# Designing an antibody Fv against a Desulfobulbus excisionase family protein

A tryptophan on one of the target's helices was the most distinctive residue of this site. Isoleucine and valine lay nearby, with arginines to one side and an asparagine-bearing loop alongside. The target was an excisionase family DNA-binding protein from Desulfobulbus, possibly a single domain of it, and the binder was an antibody Fv. All structures and outcomes here were computed, not measured, and real binding may differ.

Target sequence: MSILNQKYITYAEAQELYSVGRSRLQRLVVNGVIEAYRPGKETLLDSASLHIWFQSTKIKPVARRGRPRRNAPRK

Starting Fv: VH: EVQLQQSGVELVRAGSSVKMSCKASGYTFTNHPMNWVKQRPGQGLEWIGYNKPEADSTTYNEKFKGKTTLTVDKSSNTAYMQLRSLTSEDSAVYFCARRPSFRHGDPREYWGQGTTLTVSS VL: DIQMTQIPSSLSASLGDRVSISCRASQDIDNVLNWYQQKPDGTIKLLIYFANNLQSGVPSRFSGSGSGTDYSLTISNLEQEDIATYFCQQALSKPATFGGGTKLEIK

Predicted starting complex, target first:
């Protein structure tokens, strides 16, 4: 469930991990699609729902070993 | 086990108000937002809004903002919806639905059985 | 608001058939698309979330596909219990909006 052993991740971490633009992530968060948690100044994103959403957007590749994120299509 | 028990059938006069309930059990009430949905006979579904008990916040579909008030009572694990200034257009089945909470490890959505409201002239 | 156009509005099929229901959004909804089943007694349950993820307990003969603005629900090997009305819903942008529904009958 945790992607970087983290239940919650920052926008910057999500962008790095999934190669997804900030504006797209913000739309998902602002509209409540991905749960967000703000214990201080920084917004933390629910990594579980984010991961499930990201997987739903992938074009299913021909069978490949390793590095699935590098070969995933982006929107 | 998770259950959402909605209040019974309502038959009311136009111009009055009604308040219906959705009693939750079998989970931590504050971990999950509660949606409300309207279904008119022979028509589709309309999202009314939700309450986030954890944040003490409510979000409305703008179409319903002047018609509805969504509240919760955390001590009784009960969500409420009040409709005001009733017209025949408000005759419908109203559902509550518990949203998933992936961050609390509970990804299931549950629906109440619906409350039928009939508004008479 | 994002409009959801669902086709067909009604559908008649035989046991064992494979059917598909189409759902089109007026703009890209980033796979934030749910499918719901409403049984004749009025009870509603979630079948599929994020376009192609089966809710636990939903039979594998249900599947979802699509991206962008075009999505579909496929039901393989139709069973008597699949008599229902099916709704798609986008949940990307507020207000969340539903398709008009597809009433499935088994002949």
């Amino acid at each position: 469930m945790s992607i970087l052993n983290q239940k919650y991740i920052t926008y910057a971490e999500a962008q790095e991990l999934y190669s997804v633009g900030r504006s797209r992530l913000q739309r998902l968060v602002v509209n409540g699609v991905i749960e967000a948690y703000r214990p201080g100044k920084e917004t933390l994103l629910d990594s579980a729902s984010l991961h499930i959403w990201f997987q739903s957007t992938k074009i299913k590749p021909v069978a490949r070993r390793g590095r699935p994120r590098r070969n995933a299509p982006r929107k | 086990e998770v259950q959402l028990q909605q209040s019974g059938v309502e038959l009311v006069r136009a111009g009055s108000s009604v308040k219906m309930s959705c009693k939750a059990s079998g989970y931590t009430f504050t971990n999950h937002p509660m949606n409300w949905v309207k279904q008119r006979p022979g028509q589709g579904l309309e999202w009314i809004g939700y309450n986030k008990p954890e944040a003490d916040s409510t979000t409305y579909n703008e179409k319903f903002k002047g018609k509805t008030t969504l509240t919760v009572d955390k001590s009784s694990n009960t969500a409420y919806m009040q409709l005001r200034s009733l017209t025949s257009e408000d005759s419908a089945v109203y559902f509550c639905a518990r949203r998933p909470s992936f961050r609390h490890g509970d990804p299931r959505e549950y629906w109440g059985q619906g409350t039928t409201l009939t508004v008479s002239s | 608001d994002i409009q959801m156009t669902q086709i067909p509005s009604s559908l008649s099929a035989s046991l064992g058939d494979r059917v598909s229901i189409s759902c089109r959004a007026s703009q890209d909804i980033d796979n934030v698309l749910n499918w719901y089943q409403q049984k004749p007694d009025g009870t509603i349950k979630l079948l599929i979330y994020f376009a192609n993820n089966l809710q636990s307990g939903v039979p594998s003969r249900f599947s979802g596909s699509g991206s962008g603005t075009d999505y579909s629900l496929t039901i393989s090997n139709l069973e008597q219990e699949d008599i229902a009305t099916y709704f798609c819903q986008q949940a990307l942008s507020k207000p969340a909006t539903f398709g008009g529904g597809t009433k499935l009958e088994i002949k």

Residues are numbered sequentially along each chain, without an antibody numbering scheme. Both the target and the light chain had an Asn31, so watch the chain labels. Each variant was built on the best design so far and compared with it.

## The helical face around target Trp53

The first variant was light-chain Asn31Ile + Phe50Leu. Asn31, in CDR-L1, had hydrogen-bonded to the backbone of target Ser56 and rested against Ser56 and Thr57. Phe50, in CDR-L2, had covered target Val33, Ile52 and Trp53. The modelled interaction got weaker, and the pair was dropped. No reliable pose emerged, so the new contacts were unknown. Giving up a hydrogen bond and an aromatic ring together may have left too little to hold the Fv in place.

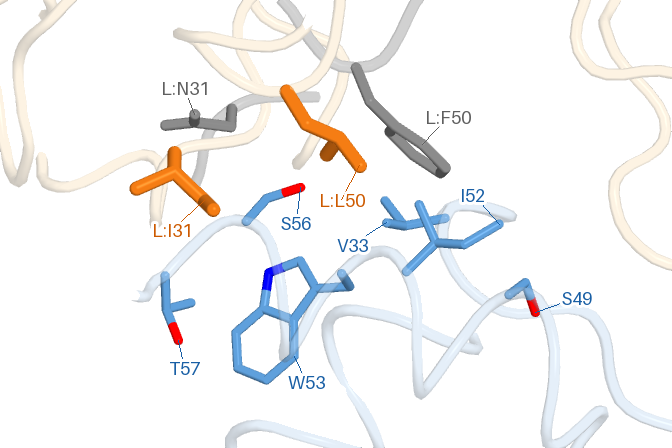
Light-chain Asn31Ile + Phe50Leu near target Val33, Ile52, Trp53, Ser56 and Thr57, with old side chains gray, new ones orange and target residues blue. The close-ups each come from a single predicted structure, whose polar contacts are dashed; the text follows the consensus of the predictions, so the two can differ.

Next came heavy-chain Phe102Val + light-chain Ser93Gly. Phe102, in CDR-H3, had lain against target Ser49 and Ile52, while Ser93, in CDR-L3, only grazed target Asn31. This variant was a poorer predicted binder, and its placement was uncertain. Valine has less reach than phenylalanine, and glycine loosens a loop, but the two effects could not be separated.

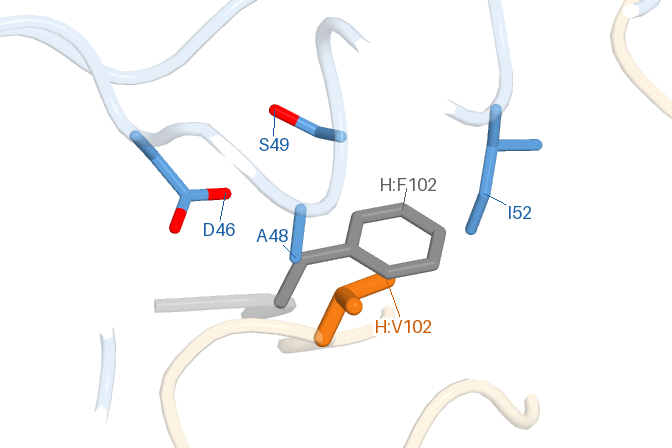
Heavy-chain Phe102Val beside target Asp46, Ala48, Ser49 and Ile52.

Light-chain Asp30Val + Leu92Pro changed residues with both polar and packing roles. Asp30 had formed a salt bridge with target Arg24, and it met target Trp53 through packing and a backbone hydrogen bond. Leu92 had leaned on target Arg27 and made a backbone hydrogen bond to target Asn31. The pair was predicted to diminish binding severely, and no convincing complex formed. Valine cannot pair with arginine's charge, and proline restricts the backbone, so either mutation could have been responsible.

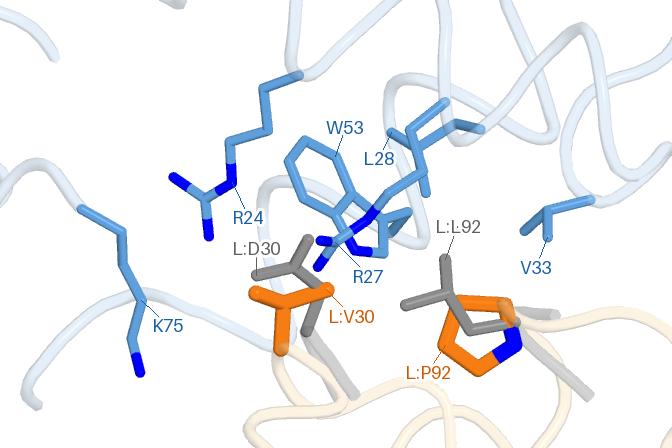
Light-chain Asp30Val + Leu92Pro laid onto the earlier design's pose, near target Arg24, Arg27, Leu28, Val33 and Trp53.

Light-chain Phe50Leu was then tried alone, replacing the ring that sat on target Val33, Ile52 and Trp53. It was predicted to bind much more weakly, again without a dependable pose. Leucine is hydrophobic too, but smaller and not flat. In this background, the interface apparently relied on the broad cover of the ring. The starting design remained the best design so far.

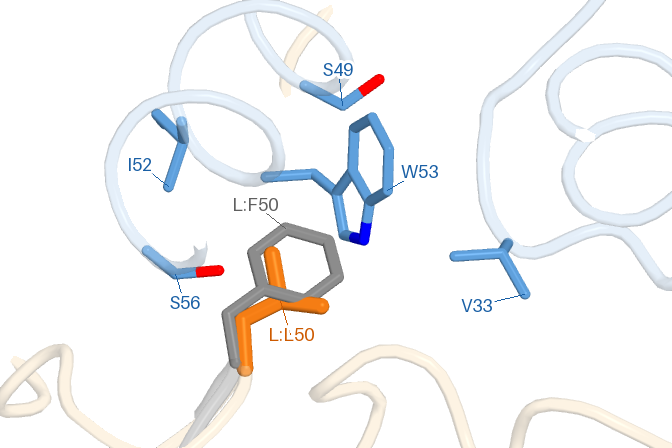
Light-chain Phe50Leu laid onto the earlier design's pose, near target Val33, Ser49, Ile52, Trp53 and Ser56.

## The target's Asn31 loop and the neighboring patch

Light-chain Ser93Thr added a methyl group to a residue that had only brushed target Asn31. The mutation was predicted to be harmless but offered no advantage, and it was not kept. Threonine skimmed target Arg27 and Asn31, and neighboring light-chain Lys94 settled against target Asn31. Such glancing contacts probably contributed little.

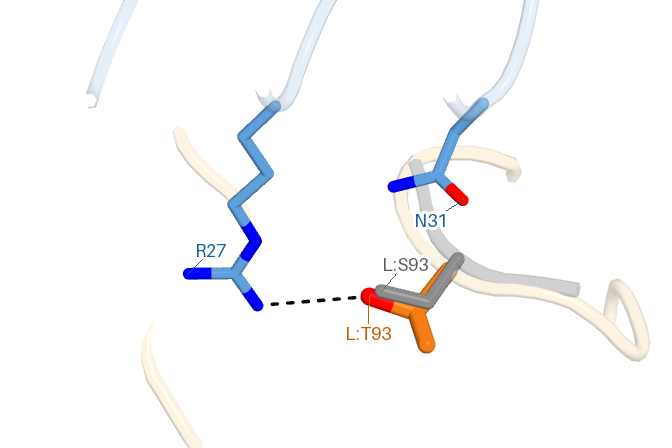
Light-chain Ser93Thr beside target Arg27 and Asn31.

Light-chain Leu92Thr replaced the leucine that packed against target Arg27 and bonded through its backbone to target Asn31. The modelled interaction got weaker, and the Fv could not be placed with confidence. An arginine has a nonpolar stem beneath its charged tip, and leucine probably suited that surface better than a short, polar threonine did.

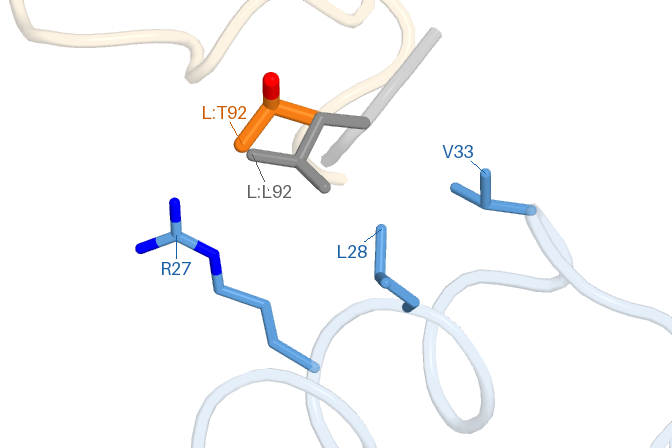
Light-chain Leu92Thr laid onto the earlier design's pose, near target Arg27, Leu28 and Val33.

Light-chain Ala91Trp put the largest side chain where alanine had scarcely reached target Val33. This variant was predicted to bind more tightly and became the best design so far. Trp91 packed on Val33 and made a backbone hydrogen bond to target Asn31. Heavy-chain Arg99 gained a hydrogen bond to the backbone of that asparagine, and light-chain Leu92 reached target Leu28. In exchange, Leu92 lost its backbone bond to target Asn31, and light-chain Asn31 stopped packing on target Ser56. The indole likely filled spare room over a hydrophobic residue, and the gains around it evidently outweighed the losses.

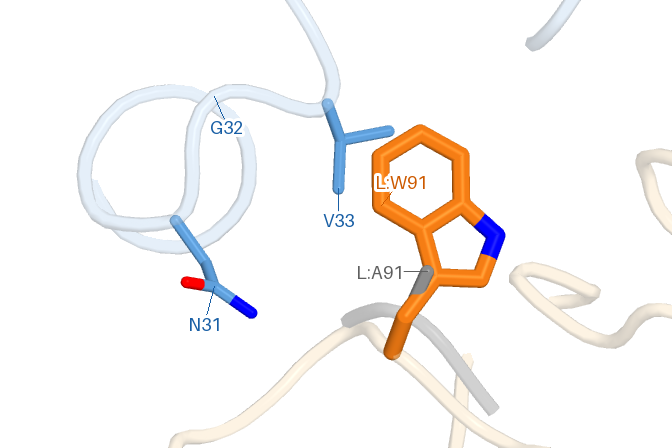
Light-chain Ala91Trp beside target Asn31, Gly32 and Val33.

With Trp91 in place, light-chain Phe50Ala cut the side chain at target Val33, Ile52 and Trp53 back to a methyl group. The mutation was predicted to be very harmful, leaving no trustworthy pose. Alanine presumably left the hydrophobic patch uncovered, and Trp91 could not make up for it.

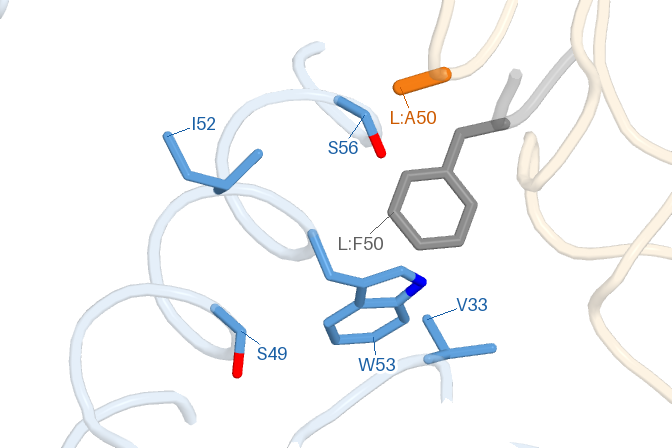
Light-chain Phe50Ala near target Val33, Ser49, Ile52, Trp53 and Ser56.

Light-chain Lys94Ile exchanged a flexible, charged residue resting on target Asn31 for a branched hydrophobic one. It was predicted to boost binding and was carried forward with Trp91. Ile94 kept the contact with Asn31 and extended it to target Val30. Backbone hydrogen bonds also appeared from light-chain Ser93 to target Asn31 and from heavy-chain Arg103 to target Lys7. Isoleucine was probably a better partner for valine, and removing a positive charge may have helped against such an arginine-rich target.

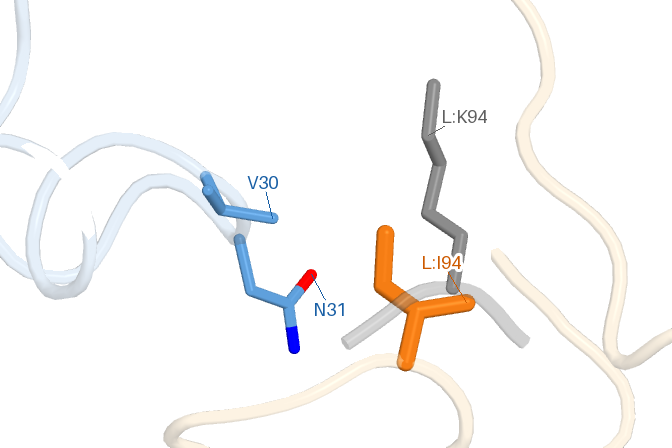
Light-chain Lys94Ile beside target Val30 and Asn31.

## The Ile52 helix and CDR-L3

Heavy-chain Phe102Pro replaced the aromatic ring lying on target Ser49 and Ile52. The result was a poorer predicted binder, so phenylalanine stayed. Proline still touched both residues and even added target Ala48, so the contacts alone did not explain the decline. Its small ring may have covered the helix less fully, or its rigid backbone may have strained CDR-H3.

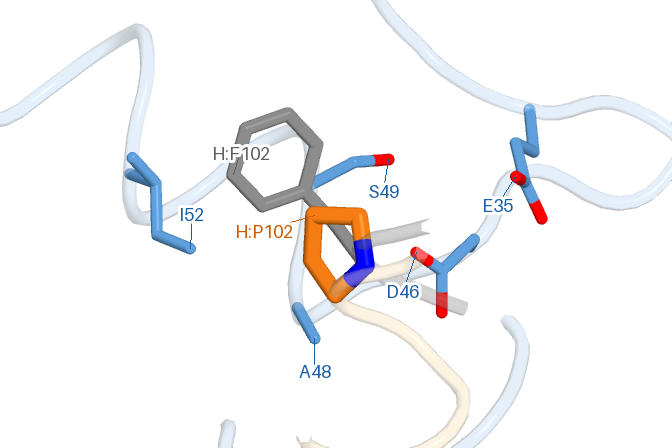
Heavy-chain Phe102Pro near target Glu35, Asp46, Ala48, Ser49 and Ile52.

Light-chain Ser93Thr was tried again, now that Ser93 had a backbone hydrogen bond to target Asn31. Predicted binding was essentially unchanged, and serine was retained. Threonine made the same bond, as might be expected when a similar side chain is swapped in and the main chain does the work.

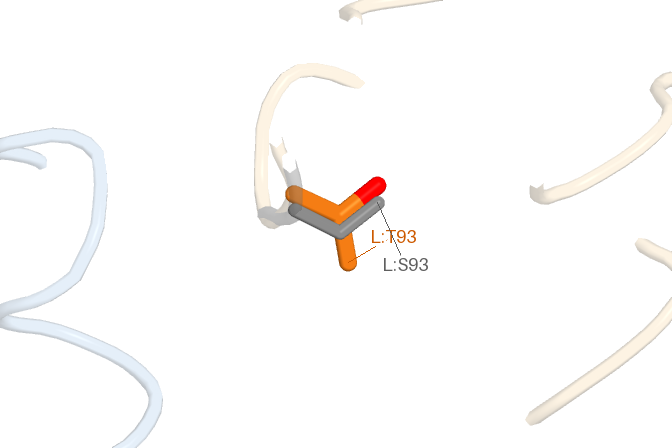
Light-chain Ser93Thr, with no target residue close enough to be drawn.

Light-chain Asn31Ile + Phe50Leu also returned, this time on the design carrying Trp91 and Ile94. Here light-chain Asn31 had only its hydrogen bond to the backbone of target Ser56, while Phe50 still covered target Val33, Ile52 and Trp53. The modelled interaction got stronger, and the variant became the best design so far.

The pose shifted. Ile31 packed against target Trp53, Ser56 and Thr57, and Leu50 against target Ile52 and Ser56. New hydrogen bonds joined light-chain Asn53 to target Ser56 and heavy-chain Arg99 to target Asn31. Heavy-chain Arg103 lost its backbone bond to target Lys7, and light-chain Asn52 no longer packed on target Ser56.

The same pair had been predicted to weaken the starting design, so the background mattered. A plausible reading is that the remodelled CDR-L3 now anchored the Fv, with Trp91 covering target Val33 and Ile31 taking over target Trp53. That would have relieved position 50 of much of its old job. Neither mutation was tested alone in this background, so the credit belonged to the pair.

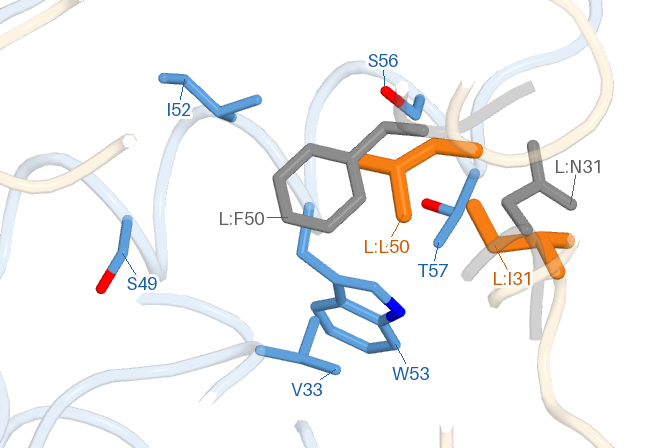
Light-chain Asn31Ile + Phe50Leu near target Val33, Ser49, Ile52, Trp53, Ser56 and Thr57.

## The heavy-chain loops and light-chain position 93

Heavy-chain Glu54Asp shortened an acidic CDR-H2 residue that had no consistent contact with the target. The modelled interaction stayed about the same, and the mutation was set aside. Aspartate made no steady contact either, and it kept the same charge, so there was probably little for the target to sense.

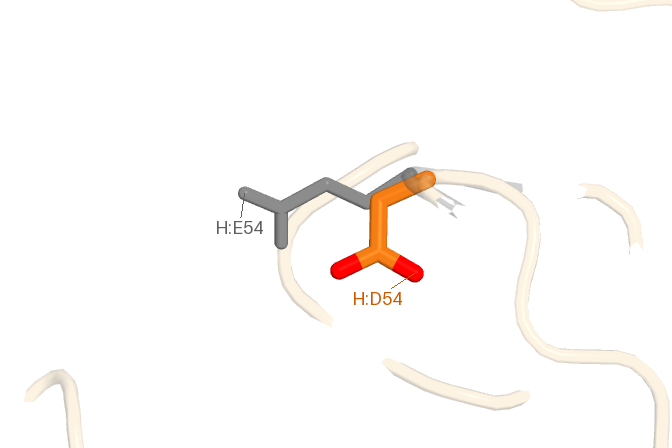
Heavy-chain Glu54Asp, with no target residue close enough to be drawn.

Light-chain Ser93His placed an imidazole ring on the residue whose backbone bonded to target Asn31. This variant was predicted to bind more weakly and was discarded. His93 only grazed the asparagine, and the backbone bond was gone, as was a hydrogen bond from heavy-chain Arg99 to the same target residue. Since serine and threonine had been interchangeable, the extra bulk may have nudged the loop out of position.

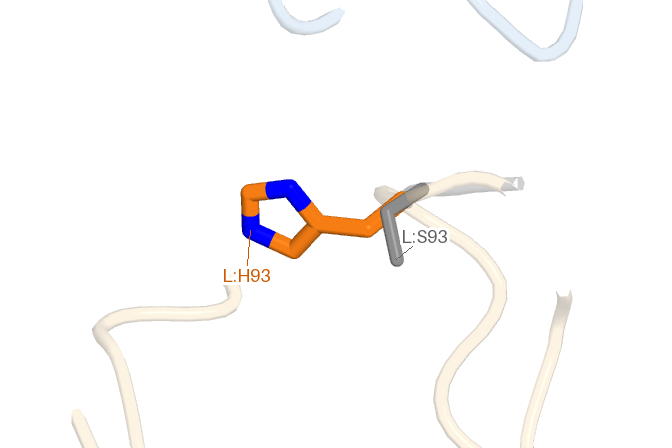
Light-chain Ser93His, with no target residue close enough to be drawn.

Heavy-chain Pro107Asn changed a CDR-H3 residue with no lasting target contact. It was predicted to be harmless, without any gain, and was not adopted. Asn107 found no steady partner either. Heavy-chain Arg99 traded a hydrogen bond to target Asn31 for one to the backbone of target Gly32. Heavy-chain Arg103 moved away from the like charge of target Lys7, and light-chain Asp30 lost its packing on target Arg24. These small changes may have cancelled out.

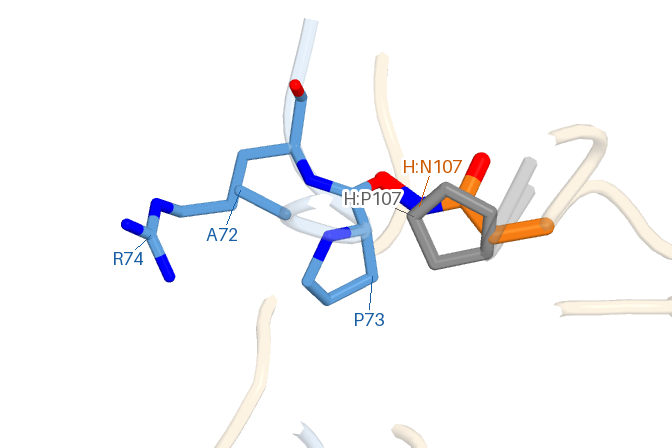
Heavy-chain Pro107Asn near target Ala72, Pro73 and Arg74.

Heavy-chain Pro100Met altered another CDR-H3 proline that had not consistently touched the target. The variant was neither a better nor a poorer predicted binder, and proline was kept. Methionine did not engage the target, and heavy-chain Arg99 again lost a hydrogen bond to target Asn31. That particular bond seemed dispensable, which suggested that its loss alone had not caused the decline with His93.

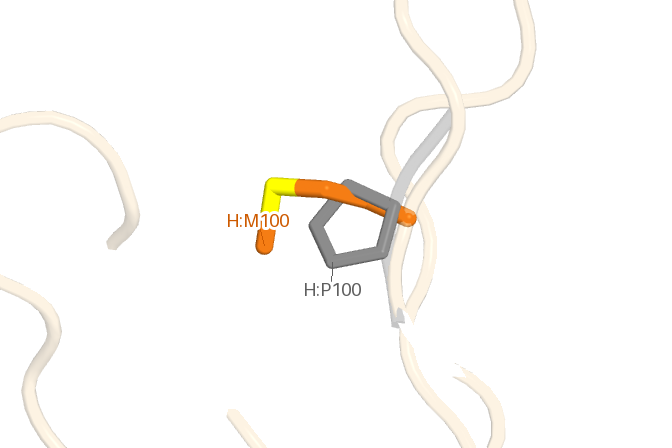
Heavy-chain Pro100Met, with no target residue close enough to be drawn.

## The whole interface

The best design overall carried light-chain Asn31Ile + Phe50Leu + Ala91Trp + Lys94Ile, with the heavy chain unchanged. It was a far better predicted binder than the starting Fv, and its interface was modelled with confidence.

Final Fv: VH: EVQLQQSGVELVRAGSSVKMSCKASGYTFTNHPMNWVKQRPGQGLEWIGYNKPEADSTTYNEKFKGKTTLTVDKSSNTAYMQLRSLTSEDSAVYFCARRPSFRHGDPREYWGQGTTLTVSS VL: DIQMTQIPSSLSASLGDRVSISCRASQDIDIVLNWYQQKPDGTIKLLIYLANNLQSGVPSRFSGSGSGTDYSLTISNLEQEDIATYFCQQWLSIPATFGGGTKLEIK

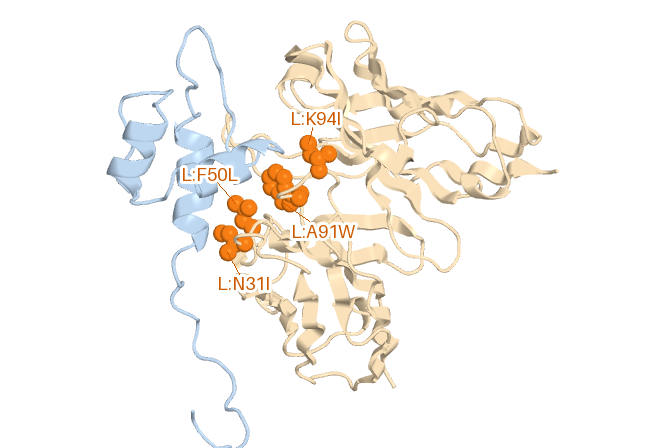
The whole final complex, with the target pale blue, the binder pale orange and the side chains that differ from the start shown as orange spheres.

The predictions favored hydrophobic side chains around the target's Asn31 loop: light-chain Trp91 on Val33, Leu92 on Arg27 and Leu28, and Ile94 on Val30 and Asn31. Small serine or threonine suited light-chain position 93, whose backbone joined that of Trp91 in bonding to target Asn31.

On the target's Ile52 and Trp53 helix, they favored heavy-chain Phe102 and substantial nonpolar cover from the light chain. Phe50 supplied that cover at first, and Ile31 with Leu50 was preferred only once Trp91 and Ile94 were present.

Polar contacts framed these patches. Light-chain Asp30 paired with target Arg24, heavy-chain Arg103 with target Glu35 and Tyr8, and heavy-chain Arg99 with target Asn31, while light-chain Asn52 and Asn53 bonded to target Ser56. None of these binder residues was mutated alone, so their individual worth remained uncertain.

The predictions argued against shrinking light-chain Phe50 without support nearby, against threonine at light-chain 92 or histidine at 93, and against proline at heavy-chain 102. The mutations tried at heavy-chain 54, 100 and 107, which lacked steady contact with the target, offered no predicted benefit.